Biochemist: A proline in a loop, with isoleucines and acidic residues nearby, marks the site on our target, a bacterial histidine triad nucleotide-binding protein.

The target sequence is: MSEITVFHKILAGEIPADKVYEDERCIVIRDIQPQAPVHLLCIPKEFIRDVSSISQETDPALLGHLLFVASQVARNEGIESSGYRLIFNCGEDSGQEVPYLHLHIIGGKKLPSLG

The starting minibinder is: RRLLTAAEFIREAREELAAIAGGEDPRAYLERIRRRGSRPEKRRVFRILTALLEPRVDPDVFAYVMNYYFNGARDDPEIRRGLEAARARARRAR

Structure prediction before any mutation:
């Protein structure tokens, strides 16, 4: 049984967030400690703990929708041409701190090499 | 004792914030300070919210809410150190 996270509280309206997009399935908010000039988080309204908890019961259309929304907000933020990185962190080695699936959208500067 | 949500806290801190907000709704006041507050105003509100929130909300909530309102004011050393301490405390509580 998962504990209630800050993303649960944001979706419930209990704590504030800088929302740049919202639809029936997800929100996109600005990261409060950005690692790049554009650093957004795309968060599904349906709870998924992390990538490793994705199962046959998970709607794959939701996951595709997160990627679609990420591409649209990247365009709206002006980083489509210059480029951006999309990241799901999973597990301790990735540095995942909030156990609620969220897609990082990072750009607006030259990003460091992977790994 | 039960920890407050941030919504409950803003509701309960209304009196202290109202004294400096001049009757403005506390959430609207905090958003205005976040977006347009001067450095002395931000520092004053930072101290008030720290005193009120830190003993009453979960460390993860405290760190998140304080960073939401004050990350844009890290050029103030007191605010920067307080935000860093809040994040460290939240990590230790995990």

How is each substitution in the binder judged?

Structural biologist: Against the baseline, the best design so far. Structures and binding outcomes alike are computed, not measured.

Biochemist: Is Ala6 to Tyr with Tyr68 to Val neutral for binding?

Structural biologist: No, it's predicted to be very detrimental. In the baseline, Ala6 touches target Ile15, and Tyr68 covers target Pro16, Ala17, Asp18 and Ile32. This candidate has no reliable docking position. Valine may be too short, but either substitution could be responsible.

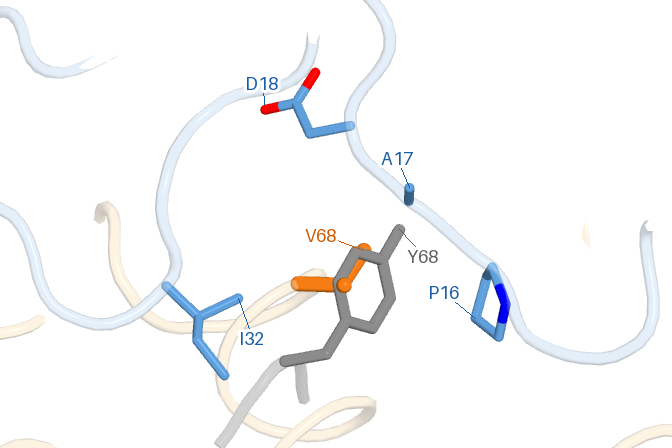
Tyr68 to Val beside target Pro16, Ala17, Asp18 and Ile32, with the old side chain gray, the new orange and target residues blue. Each close-up shows one of several predicted models, with close polar atoms joined by dashes; the description keeps to bonds found in a majority of the models.

Biochemist: Would Ala7 to Tyr with Arg94 to Gln make binding worse or better?

Structural biologist: Neither, by prediction. Tyr7 lies against target Glu14, Ile15 and Pro16 but loses alanine's backbone hydrogen bond to Glu14, perhaps an even trade. Position 94 still grazes target Glu97, which gains a salt bridge from binder Arg87.

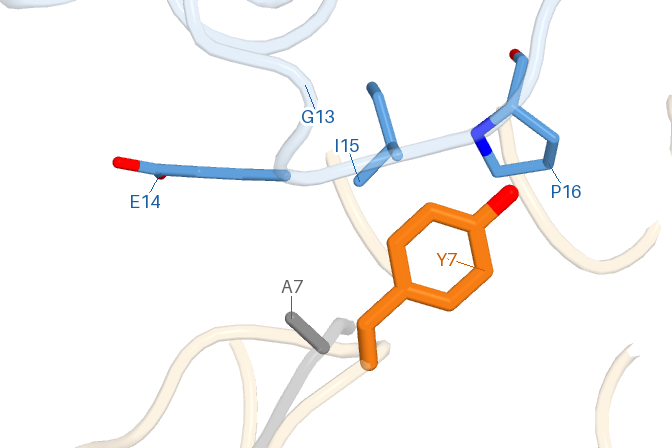
Ala7 to Tyr beside target Glu14, Ile15 and Pro16.

Biochemist: Does Arg34 to Ala with Tyr68 to Ile cost us anything?

Structural biologist: Yes, much predicted binding is lost, and no convincing complex forms. Arg34's salt bridge to target Asp18 disappears along with the Tyr68 ring, so their effects can't be separated.

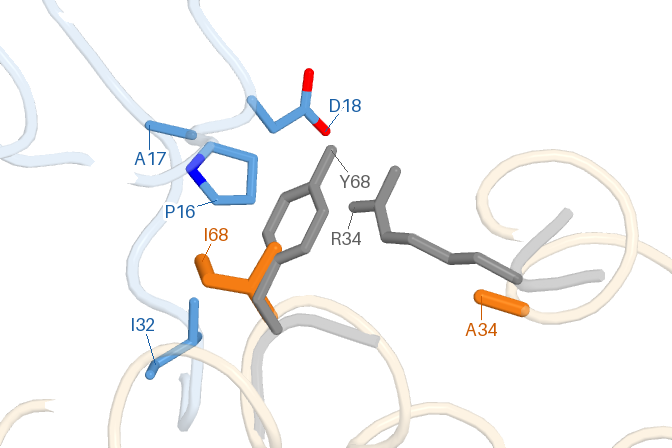
Tyr68 to Ile and Arg34 to Ala, overlaid on the earlier pose, near target Pro16 and Asp18.

Biochemist: Is Glu31 to Met with Tyr64 to His predicted to strengthen or weaken binding?

Structural biologist: Neither; it stays about the same. Histidine, also a hydrogen-bonding ring, keeps tyrosine's contacts with target Ile10, Ile15 and Ile32 and its bond to the Pro16 backbone. Met31 makes no lasting contact. Elsewhere, binder Tyr68 and Arg87 gain polar contacts while Ala7 leaves target Glu14.

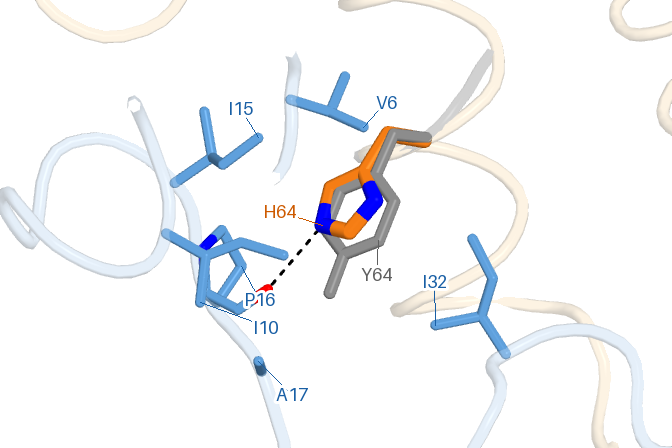
Tyr64 to His among target Ile10, Ile15, Pro16 and Ile32.

Biochemist: How does Asn71 to Met with Arg91 to Lys affect the bound state?

Structural biologist: Its modelled stability is essentially unaltered. Met71 trades a hydrogen bond to the target's Ile32 backbone for packing against Ile32 and Gln33. Lys91, still positive, keeps the salt bridge to target Glu97.

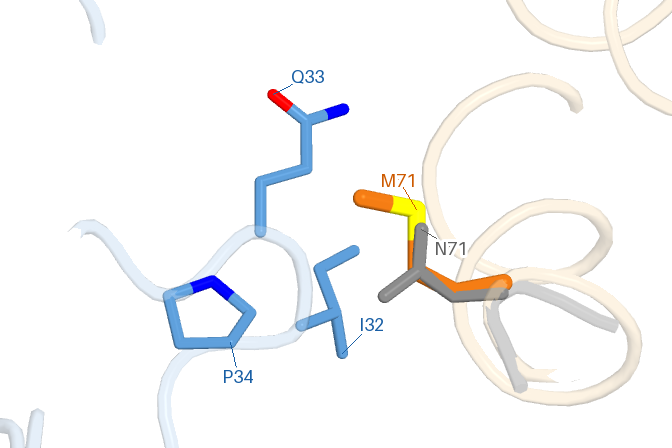
Asn71 to Met beside target Ile32, Gln33 and Pro34.

Biochemist: Your verdict on Thr5 to Ser with Tyr68 to Gln: tighter, looser or the same?

Structural biologist: Far looser, as computed, with no dependable placement. Thr5 only brushes target Glu14, so losing Tyr68's broad ring is the likelier cause.

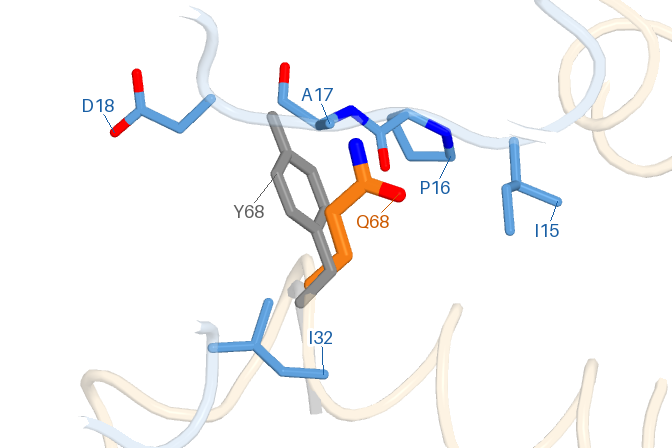
Tyr68 to Gln, overlaid on the earlier pose, near target Pro16, Asp18 and Ile32.

Biochemist: Is Glu15 to Arg with Asn67 to Tyr neutral?

Structural biologist: No, it's predicted to be beneficial, and both enter the baseline. Tyr67 rests against target Ile32 and Gln33, giving up asparagine's hydrogen bond to Gln33. Binder position 15 has no stable contact either way, though positive charge may suit this acidic target. Either substitution could explain the gain.

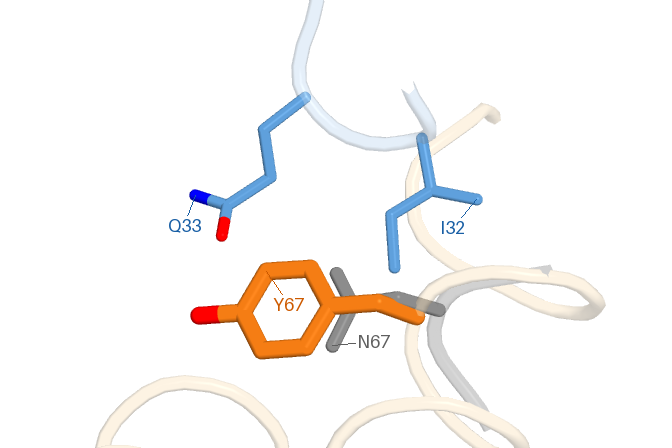
Asn67 to Tyr beside target Ile32 and Gln33.

Biochemist: Would Val61 to Gln with Val65 to Phe bind worse or better?

Structural biologist: Much worse, in a prediction that leaves the docking uncertain. The valines meet target Lys9 and Ile15, respectively. Polar glutamine or bulky phenylalanine may not fit those close contacts.

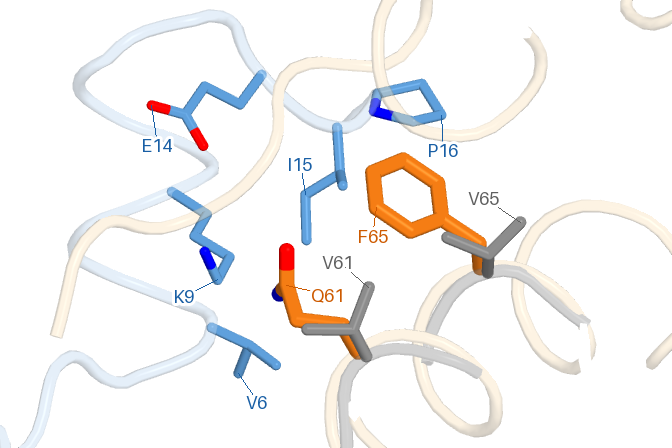
Val61 to Gln and Val65 to Phe, overlaid on the earlier pose, near target Lys9 and Ile15.

Biochemist: Does Tyr64 to Ser with Tyr68 to Met cost anything?

Structural biologist: Yes, predicted binding falls sharply, with no settled complex. Both rings covering the target's Ile15, Pro16 and Ile32 patch go, and the replacements probably can't fill that space.

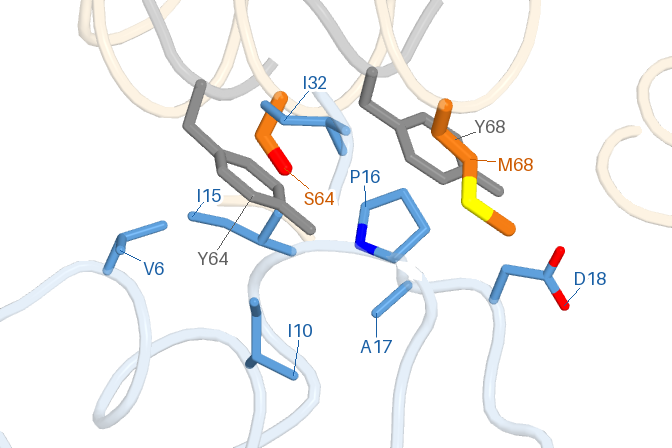
Tyr64 to Ser and Tyr68 to Met near target Ile15, Pro16 and Ile32.

Biochemist: Does Asp60 to Tyr with Tyr68 to Leu strengthen or weaken binding?

Structural biologist: It's predicted to weaken it greatly, leaving no trustworthy pose. Asp60 only skims target Val6, so I suspect that leucine, though hydrophobic, can't replace the flat ring against target Pro16.

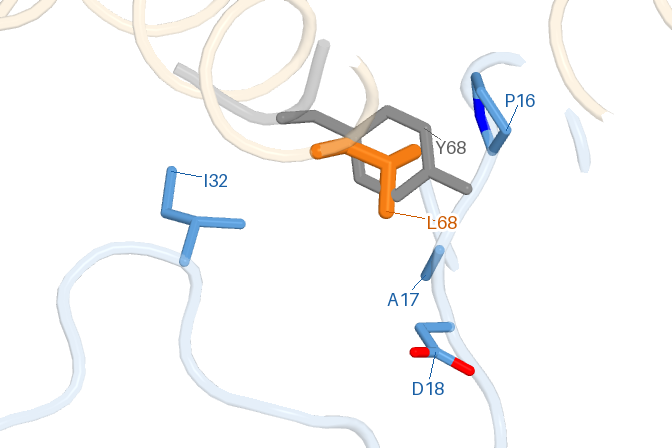
Tyr68 to Leu beside target Pro16, Ala17, Asp18 and Ile32.

Biochemist: How does Asp60 to Trp with Tyr68 to Leu affect the bound state?

Structural biologist: It's strongly destabilised in the model, again without a clear placement. The shared leucine is suspect, although both candidates also put a bulky ring at binder position 60.

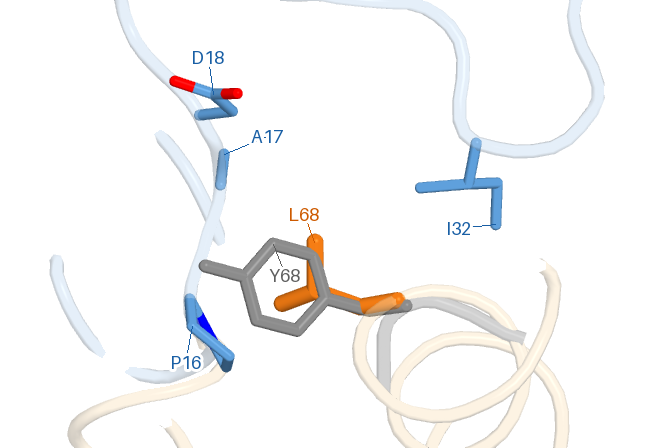
Tyr68 to Leu, overlaid on the earlier pose, near target Pro16 and Ile32.

Biochemist: Ala6 to Ser with Asn71 to Arg: tighter, looser or the same?

Structural biologist: About the same, by prediction. Ser6 drops alanine's contact, in this baseline with target Glu14. Arg71 keeps the hydrogen bond to the target's Ile32 backbone and adds packing there, so this loop position seems tolerant.

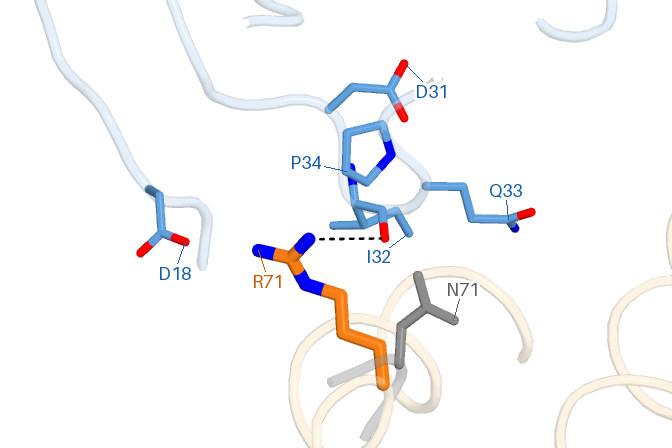
Asn71 to Arg beside target Asp31, Ile32 and Gln33.

Biochemist: Is Tyr68 to Trp with Arg87 to Thr neutral?

Structural biologist: No, it's computed to be detrimental. Trp68 keeps target Pro16 and Ala17 but exchanges Ile32 for Asp18. Binder Arg34 loses its salt bridge and Tyr69 leaves target Pro16, suggesting the larger ring displaces its neighbours. Position 87 hardly reaches target Gln33 either way.

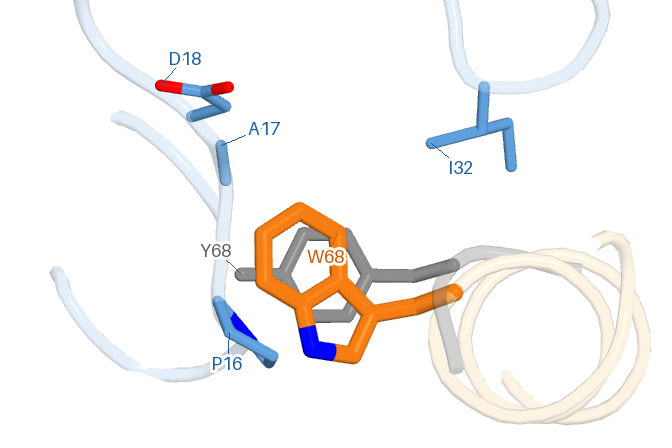
Tyr68 to Trp beside target Pro16, Ala17, Asp18 and Ile32.

Biochemist: Would Leu17 to Ala with Leu52 to Gly make binding worse or better?

Structural biologist: Far better, as predicted, and both join the baseline. Neither position holds a target contact before or after, so their contacts don't explain it. Binder Ile10 newly meets target Ile15 and Pro16, possibly because the first helix settles differently.

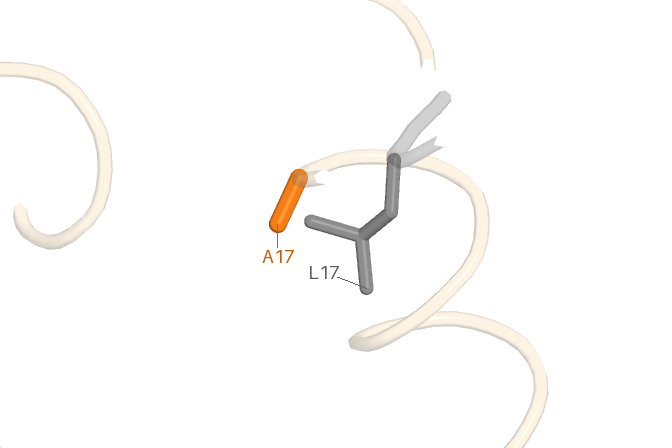
Leu17 to Ala, with no target residue near enough to draw.

Biochemist: Does Tyr67 to Asp with Arg87 to Glu cost us anything?

Structural biologist: Yes, a great deal of predicted binding. Asp67 still touches target Ile32 and Gln33, and both new residues hydrogen-bond to Gln33, so the contacts don't account for it. Added negative charge may repel the acidic target.

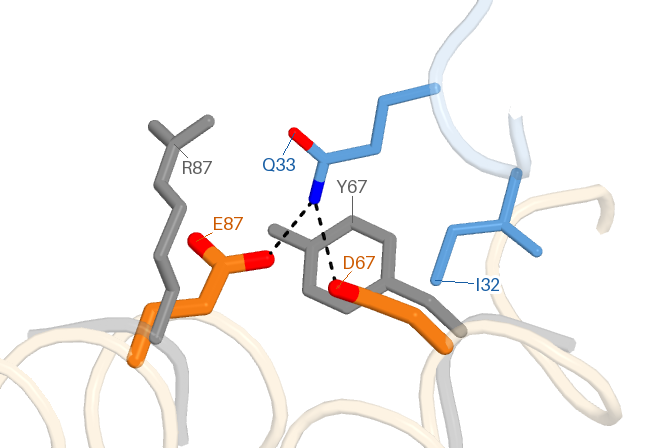
Tyr67 to Asp and Arg87 to Glu beside target Ile32 and Gln33.

Biochemist: Does Glu16 to Arg with Tyr67 to Asn strengthen or weaken binding?

Structural biologist: It's predicted to strengthen it, making this the baseline. Asn67 keeps the packing against target Ile32 and Gln33 and restores the Gln33 hydrogen bond; Arg16 has no persistent contact. Position 67 has now changed both ways in improved candidates, each time alongside a Glu to Arg substitution, which suggests charge matters more.

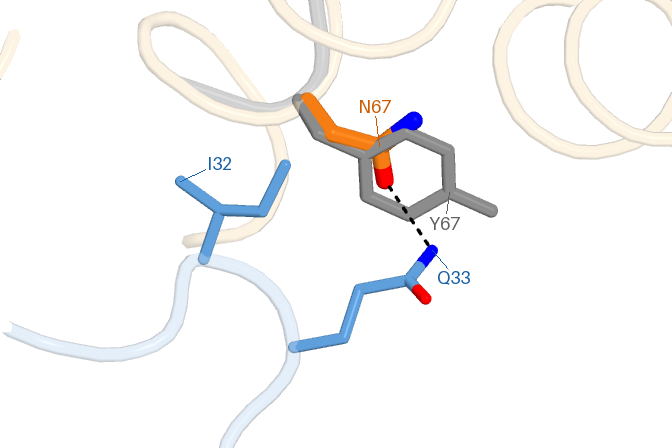
Tyr67 to Asn beside target Ile32 and Gln33.

Biochemist: What does Tyr64 to Ser with Arg94 to Glu do to the bound state?

Structural biologist: It's greatly destabilised in the model. Serine scarcely reaches the target's isoleucines and loses the bond to its Pro16 backbone. Glu94 forfeits the salt bridge that Arg94 now makes with target Glu97. Binder Ile10, Arg34 and Tyr68 lose contacts too.

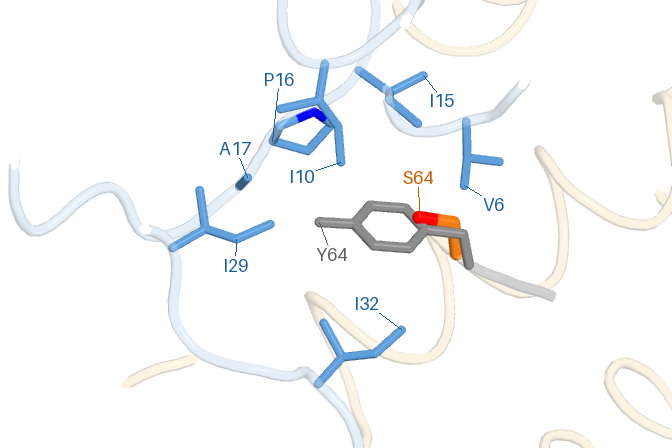
Tyr64 to Ser among target Ile10, Ile15, Pro16 and Ile32.

Biochemist: Your verdict on Arg34 to Lys with Val65 to Leu?

Structural biologist: Far looser, by prediction. Lys34 keeps the salt bridge to target Asp18, and Leu65 reaches target Pro16 as well as Ile15. But binder Ile10, Tyr68 and Tyr69 lose contacts with that loop, so leucine may be crowding them.

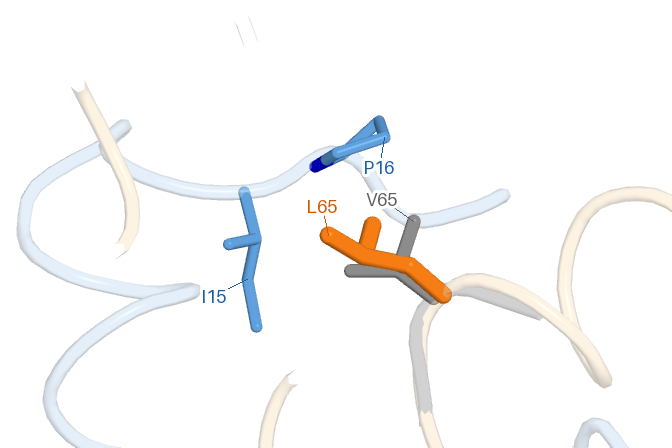
Val65 to Leu beside target Ile15 and Pro16.

Biochemist: Which design is best overall?

Structural biologist: The one carrying Glu15 to Arg, Glu16 to Arg, Leu17 to Ala and Leu52 to Gly, with Asn67 restored. It has a confidently modelled interface and far better predicted binding than the start.

Its sequence is: RRLLTAAEFIREARRRAAAIAGGEDPRAYLERIRRRGSRPEKRRVFRILTAGLEPRVDPDVFAYVMNYYFNGARDDPEIRRGLEAARARARRAR

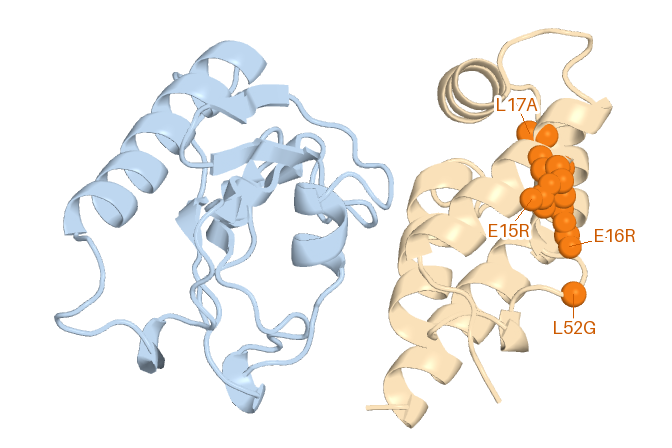
The final complex, with the target pale blue, the binder pale orange and side chains differing from the start as orange spheres.

Biochemist: So what does this target want from a binder?

Structural biologist: The predictions favor a helix laying rings over the target's Ile10, Ile15, Pro16 and Ile32: tyrosine or histidine at binder position 64 and tyrosine at 68, with compact valines at 61 and 65, supported by binder Ile10 and Tyr69. Around that core, they favor Arg34 facing target Asp18, arginine or lysine at 91 facing target Glu97, and asparagine or tyrosine at 67 beside target Gln33. Position 71 accepts varied side chains.

They disfavor candidates that replace Tyr68, shrink 64 to serine, enlarge 65 or add acidic residues at the rim. Positive charge and smaller side chains at some positions outside the interface appear helpful. Every substitution comes paired, though, so each single-position preference remains an inference.